Engineer: The surface this nanobody covers is mostly helical, with polar and charged side chains around a few aromatic ones and a short loop at one edge. It belongs to a hemerythrin domain-containing protein from a Planctomycetaceae bacterium.

The target sequence is: MNSTQNYVLSLEQEHEQLEQEILEWRRWWNELSQLGEPHFGEMGRRLSHFRDRLSQHFQHEEFRGPLAGRNDPETAGVWREHAQLVGQLDQLVNRLHRCGPDVGCWGQARRDFEEFLDRLHLHEANEARLIDEE

The starting nanobody is: QVQLVESGGGLVQAGGSLRLSCAASGFTNRIYYSAWYRQAPGKEREWVAAIGWFEGETKYADSVKGRFTISRDNAKNTVYLQMNSLKPEDTAVYYCYVISGDDYWGQGTQVTVSA

The two are predicted to dock like this:
């Protein structure tokens, strides 16, 4: 078993854990919506945790994964997408910390997070395609 | 205003050493990824080394592995490239590259290694 195969298996485990965090975050959000209460600070903390985990996962892909060390334009594009996704999530987390009791702010943050997830899944599909073409 | 300023280049004999610095200023987003690239006359720009933000992981091109070391000083917001056992084929303009929301390039610093 070589190092690349070990990193691929580890990355798949990280991806699965990130998906579970997304489901947990959505469940928590839905629970708060039913209560009509301003426990939105916990949602900000959970999203911040997800951001940190995603950032770590992207770093593992960049330095340990099957595309690590490549210098072609498509791979450079993938790394740029990682930074843009992390940056987008940073801005969202920062906004959540400033929403206070503003329900509209929280509602917009939920919609922005779902849009972010759509972009993330498209990125993951493109990355998987590049890995398979190697 | 975002700025990346490289320094430390120069002329050195084969077998010698140089330390390049890249001072970053004006960034409002987290510096996510830092790297050094180089470009010799008439050749494509090539990646040399990279360092990540979260765990400080490093990776090197095969041609420099064991001779070059990338490092970072977070207090000074500066990335370094220590180049040892330099060879004439290391002669190039060295560029600092940073990703922080968007990507940014430095102006380059010349390294010349004489036989």
């Amino acid at each position: 078993m070589n190092s690349t195969q070990n990193y691929v298996l580890s990355l798949e485990q990280e991806h699965e854990q990130l998906e579970q965090e997304i489901l947990e975050w959505r469940r928590w959000w839905n629970e708060l919506s039913q209560l009509g209460e301003p426990h939105f600070g916990e949602m900000g903390r959970r999203l911040s945790h997800f951001r940190d985990r995603l950032s770590q996962h992207f770093q593992h892909e960049e330095f340990r994964g099957p595309l690590a060390g490549r210098n072609d334009p498509e791979t450079a594009g993938v790394w740029r997408e990682h930074a843009q996704l992390v940056g987008q999530l940073d801005q969202l987390v920062n906004r959540l910390h400033r929403c206070g009791p503003d329900v509209g702010c929280w509602g917009q943050a939920r919609r922005d997070f779902e849009e972010f997830l759509d972009r993330l899944h498209l990125h993951e599909a493109n990355e998987a395609r590049l890995i398979d073409e190697e | 205003q975002v700025q990346l300023v490289e320094s430390g280049g120069g002329l050195v004999q084969a077998g010698g050493s140089l330390r390049l610095s890249c001072a970053a200023s004006g960034f409002t987003n987290r510096i996510y990824y830092s790297a050094w690239y180089r470009q010799a006359p008439g050749k494509e720009r090539e990646w040399v080394a990279a360092i990540g933000w979260f765990e400080g992981e490093t990776k090197y091109a095969d041609s420099v592995k064991g001779r070059f070391t990338i490092s970072r000083d977070n207090a000074k917001n500066t990335v370094y490239l220590q180049m040892n056992s330099l060879k004439p084929e290391d002669t190039a303009v060295y560029y600092c590259y940073v990703i922080s929301g968007d990507d940014y390039w430095g102006q380059g610093t010349q390294v010349t290694v004489s036989a």

How does one sit on the other?

Analyst: Every structure and outcome here is computed, and none is measured. Numbering runs sequentially along each chain, with no antibody scheme. The binder's CDR1 reaches across the target's Q59, E62, H82 and D90, CDR2 lies along the target from S55 to the loop at G69, and CDR3 faces its W79 and A83.

Engineer: The first mutant is D103->Y in CDR3, where the aspartate only grazes the target's R80. What happens?

Analyst: Predicted affinity falls. The tyrosine mutant has no reliable pose, so its contacts can't be read. Removing a negative charge near an arginine may be the cost.

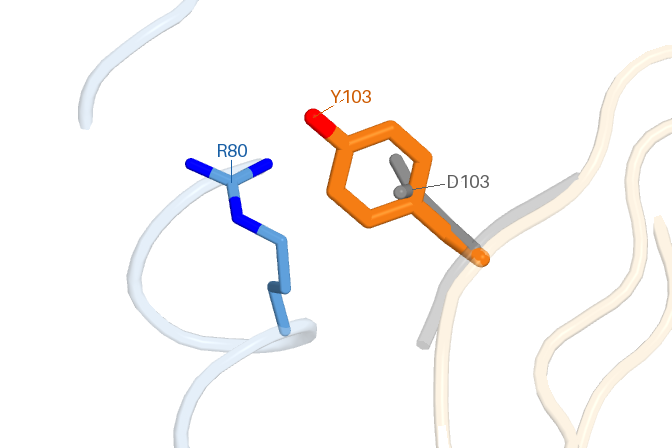
D103->Y beside the target's R80, with the mutant laid onto the earlier pose, the old side chain gray, the new one orange and target residues blue. These views use one predicted model apiece and draw its polar contacts as dashes; only those that persist from model to model count as bonds in the text.

Engineer: In CDR2, F54 rests against the target's S55 and Q59. How does F54->L fare?

Analyst: Computed binding stays about level, so F54 remains. Leucine lies against the target's Q56 and Q59, while neighboring contacts shuffle, including the loss of the salt bridge from binder R30 to target D90. An aromatic ring seems optional here.

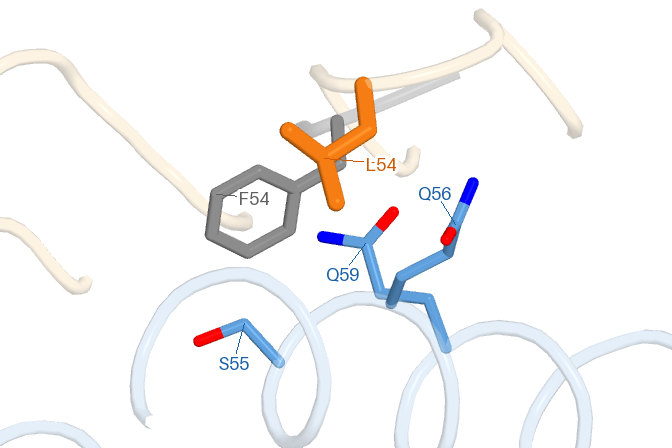
F54->L with the target's S55, Q56 and Q59.

Engineer: Y32 in CDR1 hydrogen-bonds to the target's Q59 and E62 and packs against those and H82, A83 and V86. What about Y32->S?

Analyst: The modelled interface holds roughly steady, and the swap isn't kept. Serine just brushes the target's E62 and A83. However, binder Y33 gains contact with target W79, and the backbones of binder F54 and E55 bond to target Q59, which may compensate for the missing ring.

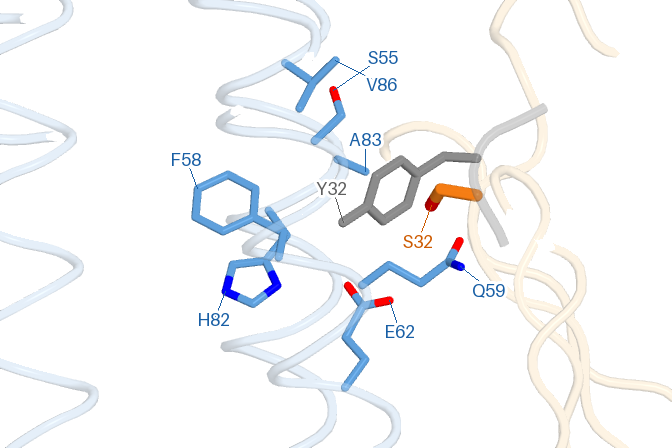
Y32->S among target residues including Q59, E62, H82 and V86.

Engineer: And Y32->D, replacing that same tyrosine between the target's Q59, E62 and H82?

Analyst: Computed binding goes down, and no trustworthy pose emerges. Since serine is tolerated, losing the ring is unlikely to be the whole cause. A carboxylate near the target's E62 is a plausible problem.

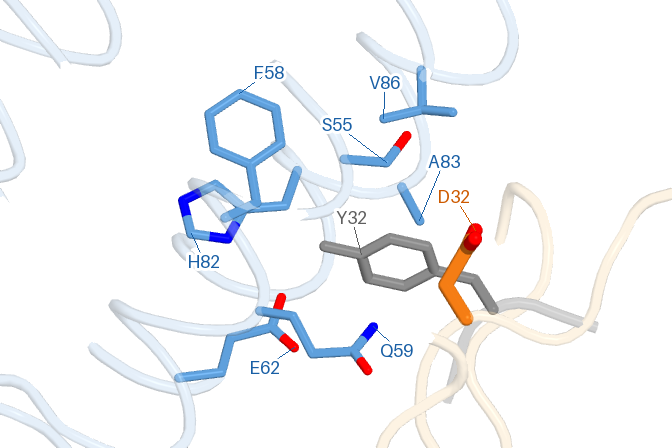
Y32->D with nearby target residues, including Q59, E62 and H82.

Engineer: Next door, the binder's Y33 leans on the target's F63. What does Y33->R do?

Analyst: The modelled interface improves, making this the running best. Arginine still touches the target's F63, adds packing with W79 and E62, and forms a salt bridge to E62, although the backbone bond from binder W53 to target Q59 goes. Its long stem probably suits the aromatic rings while its charged tip pairs with the acid.

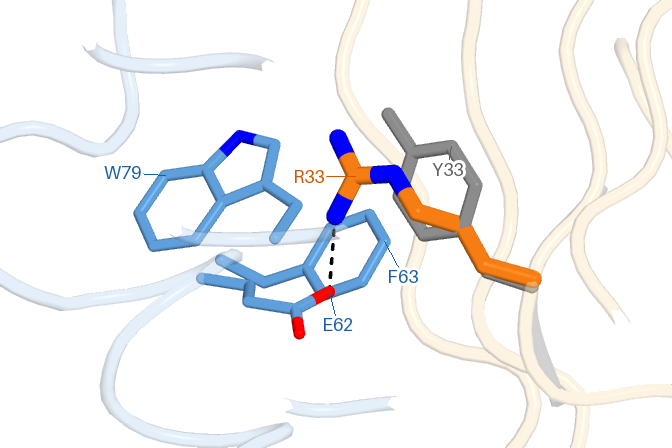
Y33->R with the target's E62, F63 and W79.

Engineer: With R33 in place, take G52->R in CDR2. The glycine has only faint contact with the target's Q59 and F63.

Analyst: Predicted affinity falls sharply. The pose is too uncertain to interpret, but a glycine this close to the target may leave no room for a long side chain.

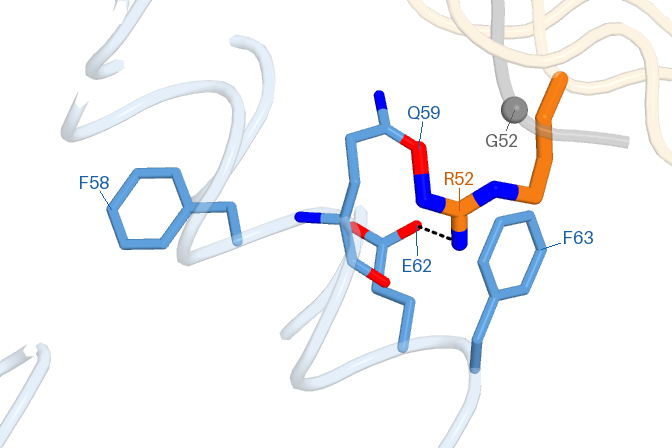
G52->R near the target's F58, Q59, E62 and F63.

Engineer: E57, also in CDR2, packs against the target's F63 and R64 and makes a salt bridge with R64. Where does E57->L lead?

Analyst: Computed binding goes up, and L57 joins R33 in the running best. The salt bridge is gone, and leucine nestles against the target's H60 and F63. Covering those rings with a nonpolar side chain is probably worth more than the ion pair, which has to compete with water.

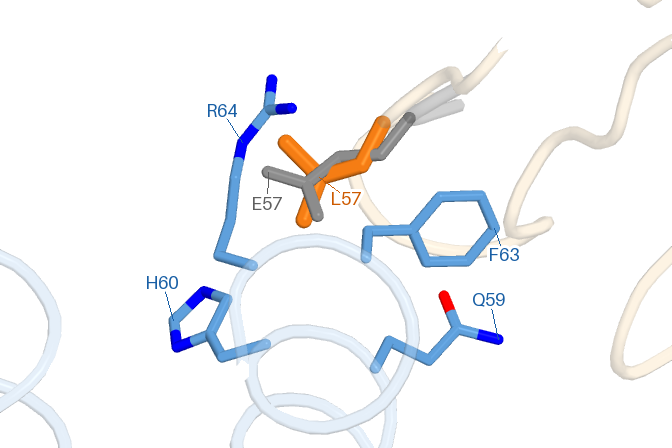
E57->L with the target's Q59, H60, F63 and R64.

Engineer: The binder's R30 in CDR1 pairs with the target's D90, but also sits near the like-charged R51. What comes of R30->V?

Analyst: The modelled interface deteriorates. Valine touches the target's D90 and bonds to it through the backbone, but cannot make a salt bridge. Binder D103, which pairs with target R80 in the running best, loses that partner too. Those losses seem to outweigh any relief from repulsion.

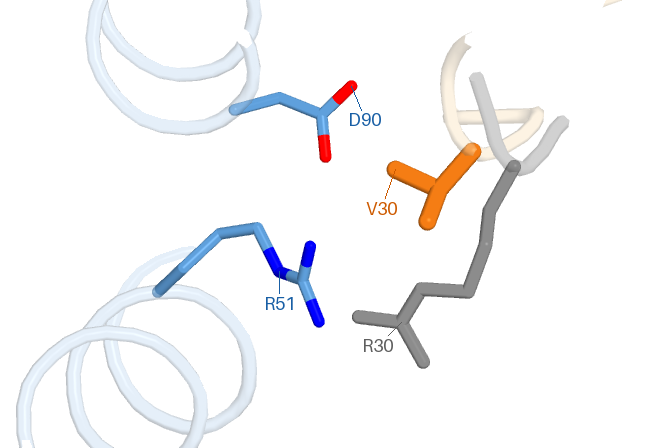
R30->V with the target's R51 and D90, the old binder laid onto the new pose.

Engineer: Consider G52->I, at the glycine that skims the target's Q59 and F63.

Analyst: Computed binding drops steeply, with no dependable pose. Isoleucine is uncharged, so crowding is a likelier explanation than charge for both this mutant and the arginine one.

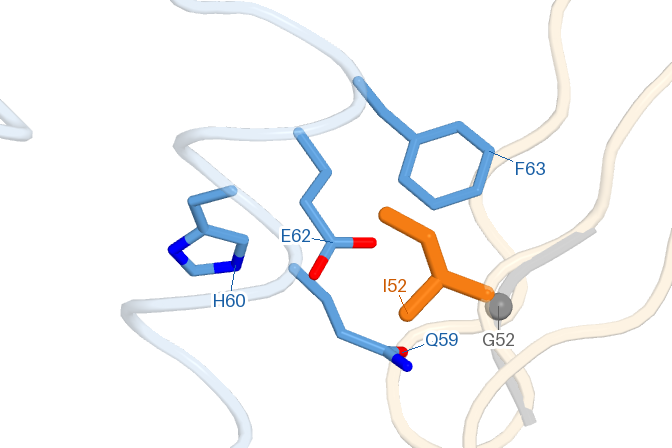
G52->I laid onto the earlier pose, with the target's Q59, H60, E62 and F63.

Engineer: What about G52->N, putting an amide beside the target's Q59 and F63?

Analyst: Here too predicted affinity falls a long way, and the pose is unresolved. Even a modest polar side chain appears too big, though the backbone might also rely on glycine's flexibility.

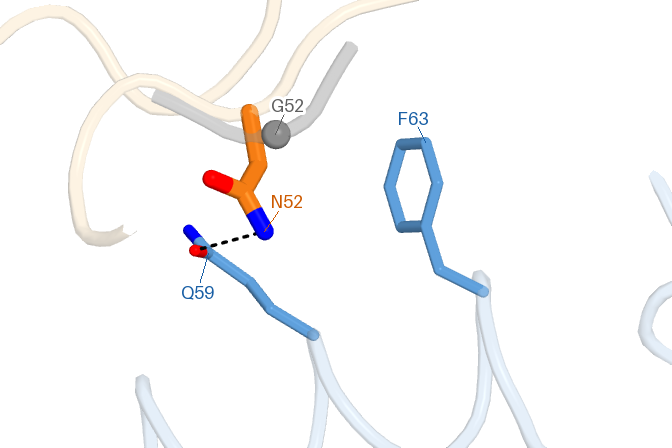
G52->N beside the target's Q59 and F63.

Engineer: A50 in CDR2 sits against the target's F63. How does A50->W compare with the running best?

Analyst: The modelled interface deteriorates badly. Tryptophan touches the target's W79 instead of F63. Some contacts appear elsewhere, but binder Y32 leaves target H82, R33 leaves target F63, and L57 leaves target H60. The bulky ring probably pushes the binder out of its seat.

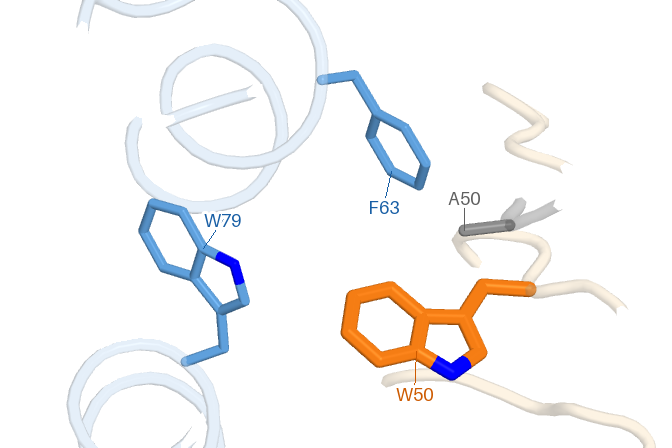
A50->W with the target's F63 and W79.

Engineer: Now Y32->K. The tyrosine still spans the target's Q59, E62, H82, A83 and V86, with hydrogen bonds to Q59 and E62.

Analyst: There is a large fall in predicted affinity. Lysine only brushes the target's Q59, V86 and D90, makes no bridge to E62, and binder R30 loses its pairing with target D90. Taken with the aspartate result, this suggests that the site tolerates neither charge well.

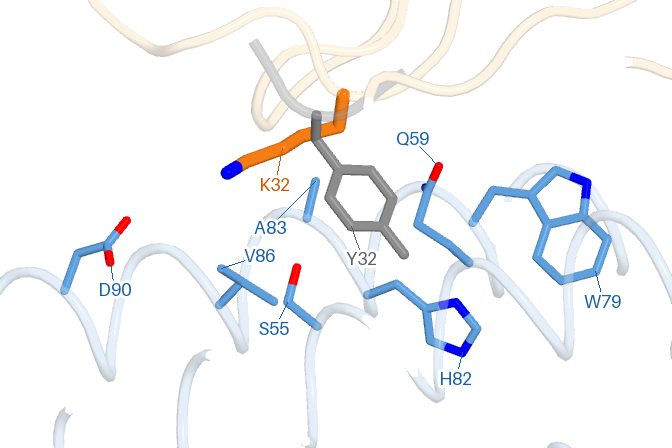
Y32->K among target residues including Q59, H82, V86 and D90.

Engineer: In CDR3, G101 makes glancing contact with the target's R80, A83 and Q84. What follows from G101->Q?

Analyst: Predicted affinity rises, so Q101 is carried forward with R33 and L57. Glutamine lies over the target's G87 and hydrogen-bonds to Q91. Binder I99 gains packing on target R80 and A83, while D103 loses its packing on R80. There seems to be room here for a polar side chain to extend the interface along the helix.

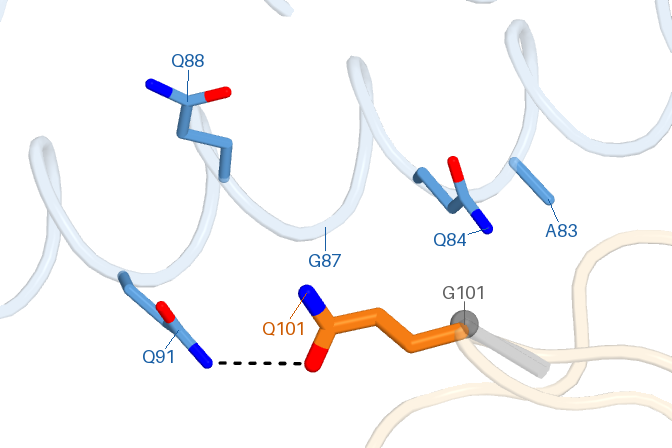
G101->Q with the target's A83, Q84, G87, Q88 and Q91.

Engineer: On that design, try G52->S. The glycine is still only just touching the target's Q59 and F63.

Analyst: Computed binding is essentially unchanged, and glycine stays. Serine packs against both target residues. That favors a size limit over a strict need for glycine, since serine fits where asparagine, isoleucine and arginine apparently don't.

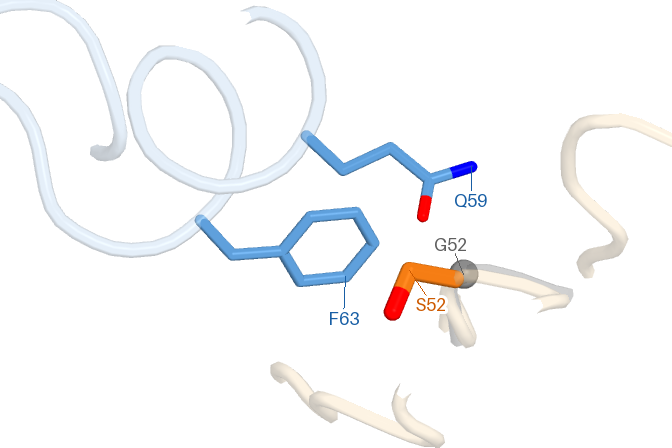
G52->S with the target's Q59 and F63.

Engineer: The binder's T58 in CDR2 hardly reaches the target's F63. What is the effect of T58->I?

Analyst: Computed binding goes down heavily. Isoleucine is just as marginal against F63, so direct contact doesn't explain it. Alongside a couple of gains, binder E55 loses its hydrogen bond to target H60, and binder K59 loses its bonds to the target backbone at E62 and A68. Threonine may help hold this stretch in position.

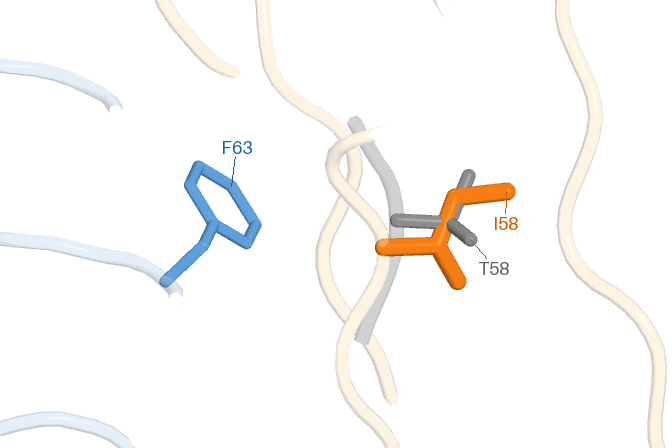
T58->I near the target's F63.

Engineer: S100 in CDR3 lightly touches the target's A83. What happens with S100->G?

Analyst: Predicted affinity hardly moves, and the running best keeps serine. Glycine skims the target's A83 and Q84, and binder R33 slips off target F63. The serine side chain appears to contribute little.

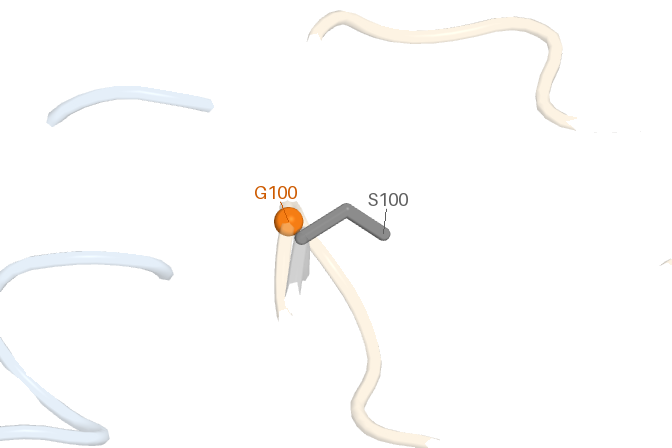
S100->G, with no target residue close enough to be drawn.

Engineer: Then Y32->W, where tyrosine bonds to the target's Q59 and E62 and also lies against H82, A83 and V86?

Analyst: The modelled interface improves, and the swap is kept. Tryptophan preserves those contacts, including the backbone bond to Q59 and the hydrogen bond to E62, and extends to the target's S55 and F58. The larger neutral ring probably fills the space between the helices more fully. Serine's tie shows that a ring isn't essential, but this one seems to add something.

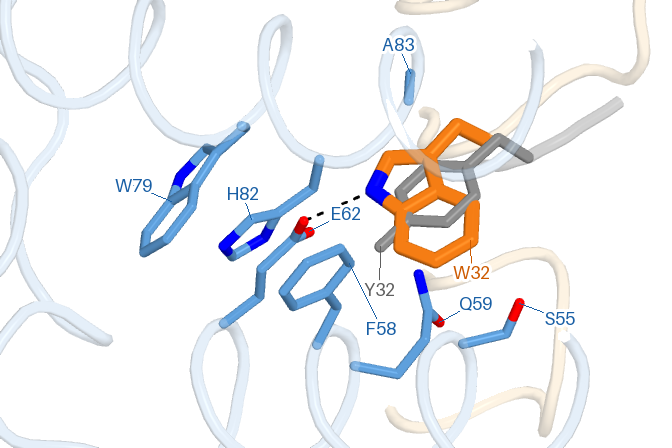
Y32->W among the target's S55, F58, Q59, E62, W79, H82 and A83.

Engineer: Which design comes out best overall?

Analyst: The one carrying Y32->W/Y33->R/E57->L/G101->Q. Its predicted affinity is far above the start's, and its modelled interface is confident. In that model, binder Q101 bonds to the target's Q84 and the backbone of A83 instead of Q91, so its exact partner is uncertain.

The final sequence is: QVQLVESGGGLVQAGGSLRLSCAASGFTNRIWRSAWYRQAPGKEREWVAAIGWFEGLTKYADSVKGRFTISRDNAKNTVYLQMNSLKPEDTAVYYCYVISQDDYWGQGTQVTVSA

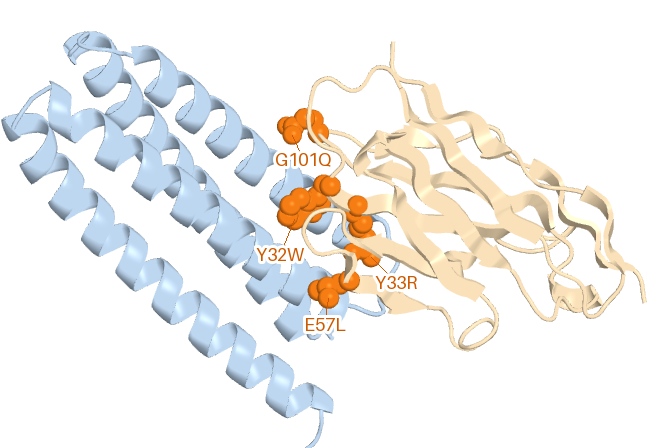
The whole final complex, with the target pale blue, the binder pale orange and the side chains that differ from the start as orange spheres.

Engineer: So what does this target want from a binder?

Analyst: The predictions favor a large neutral aromatic at binder position 32, between the target's F58, Q59, E62 and H82, and arginine at 33, pairing with target E62 beside F63 and W79. They favor leucine at 57 over the target's H60 and F63, and glutamine at 101 along the helix bearing Q84. At the edges, they support keeping binder R30 opposite target D90 and binder D103 opposite target R80. Binder position 54 accepts phenylalanine or leucine, and 100 accepts serine or glycine.

They argue against either charge at binder position 32, tryptophan in place of the small A50, and side chains larger than serine at 52. Binder T58 is also best retained, because even a residue that scarcely meets the target can matter to predicted binding.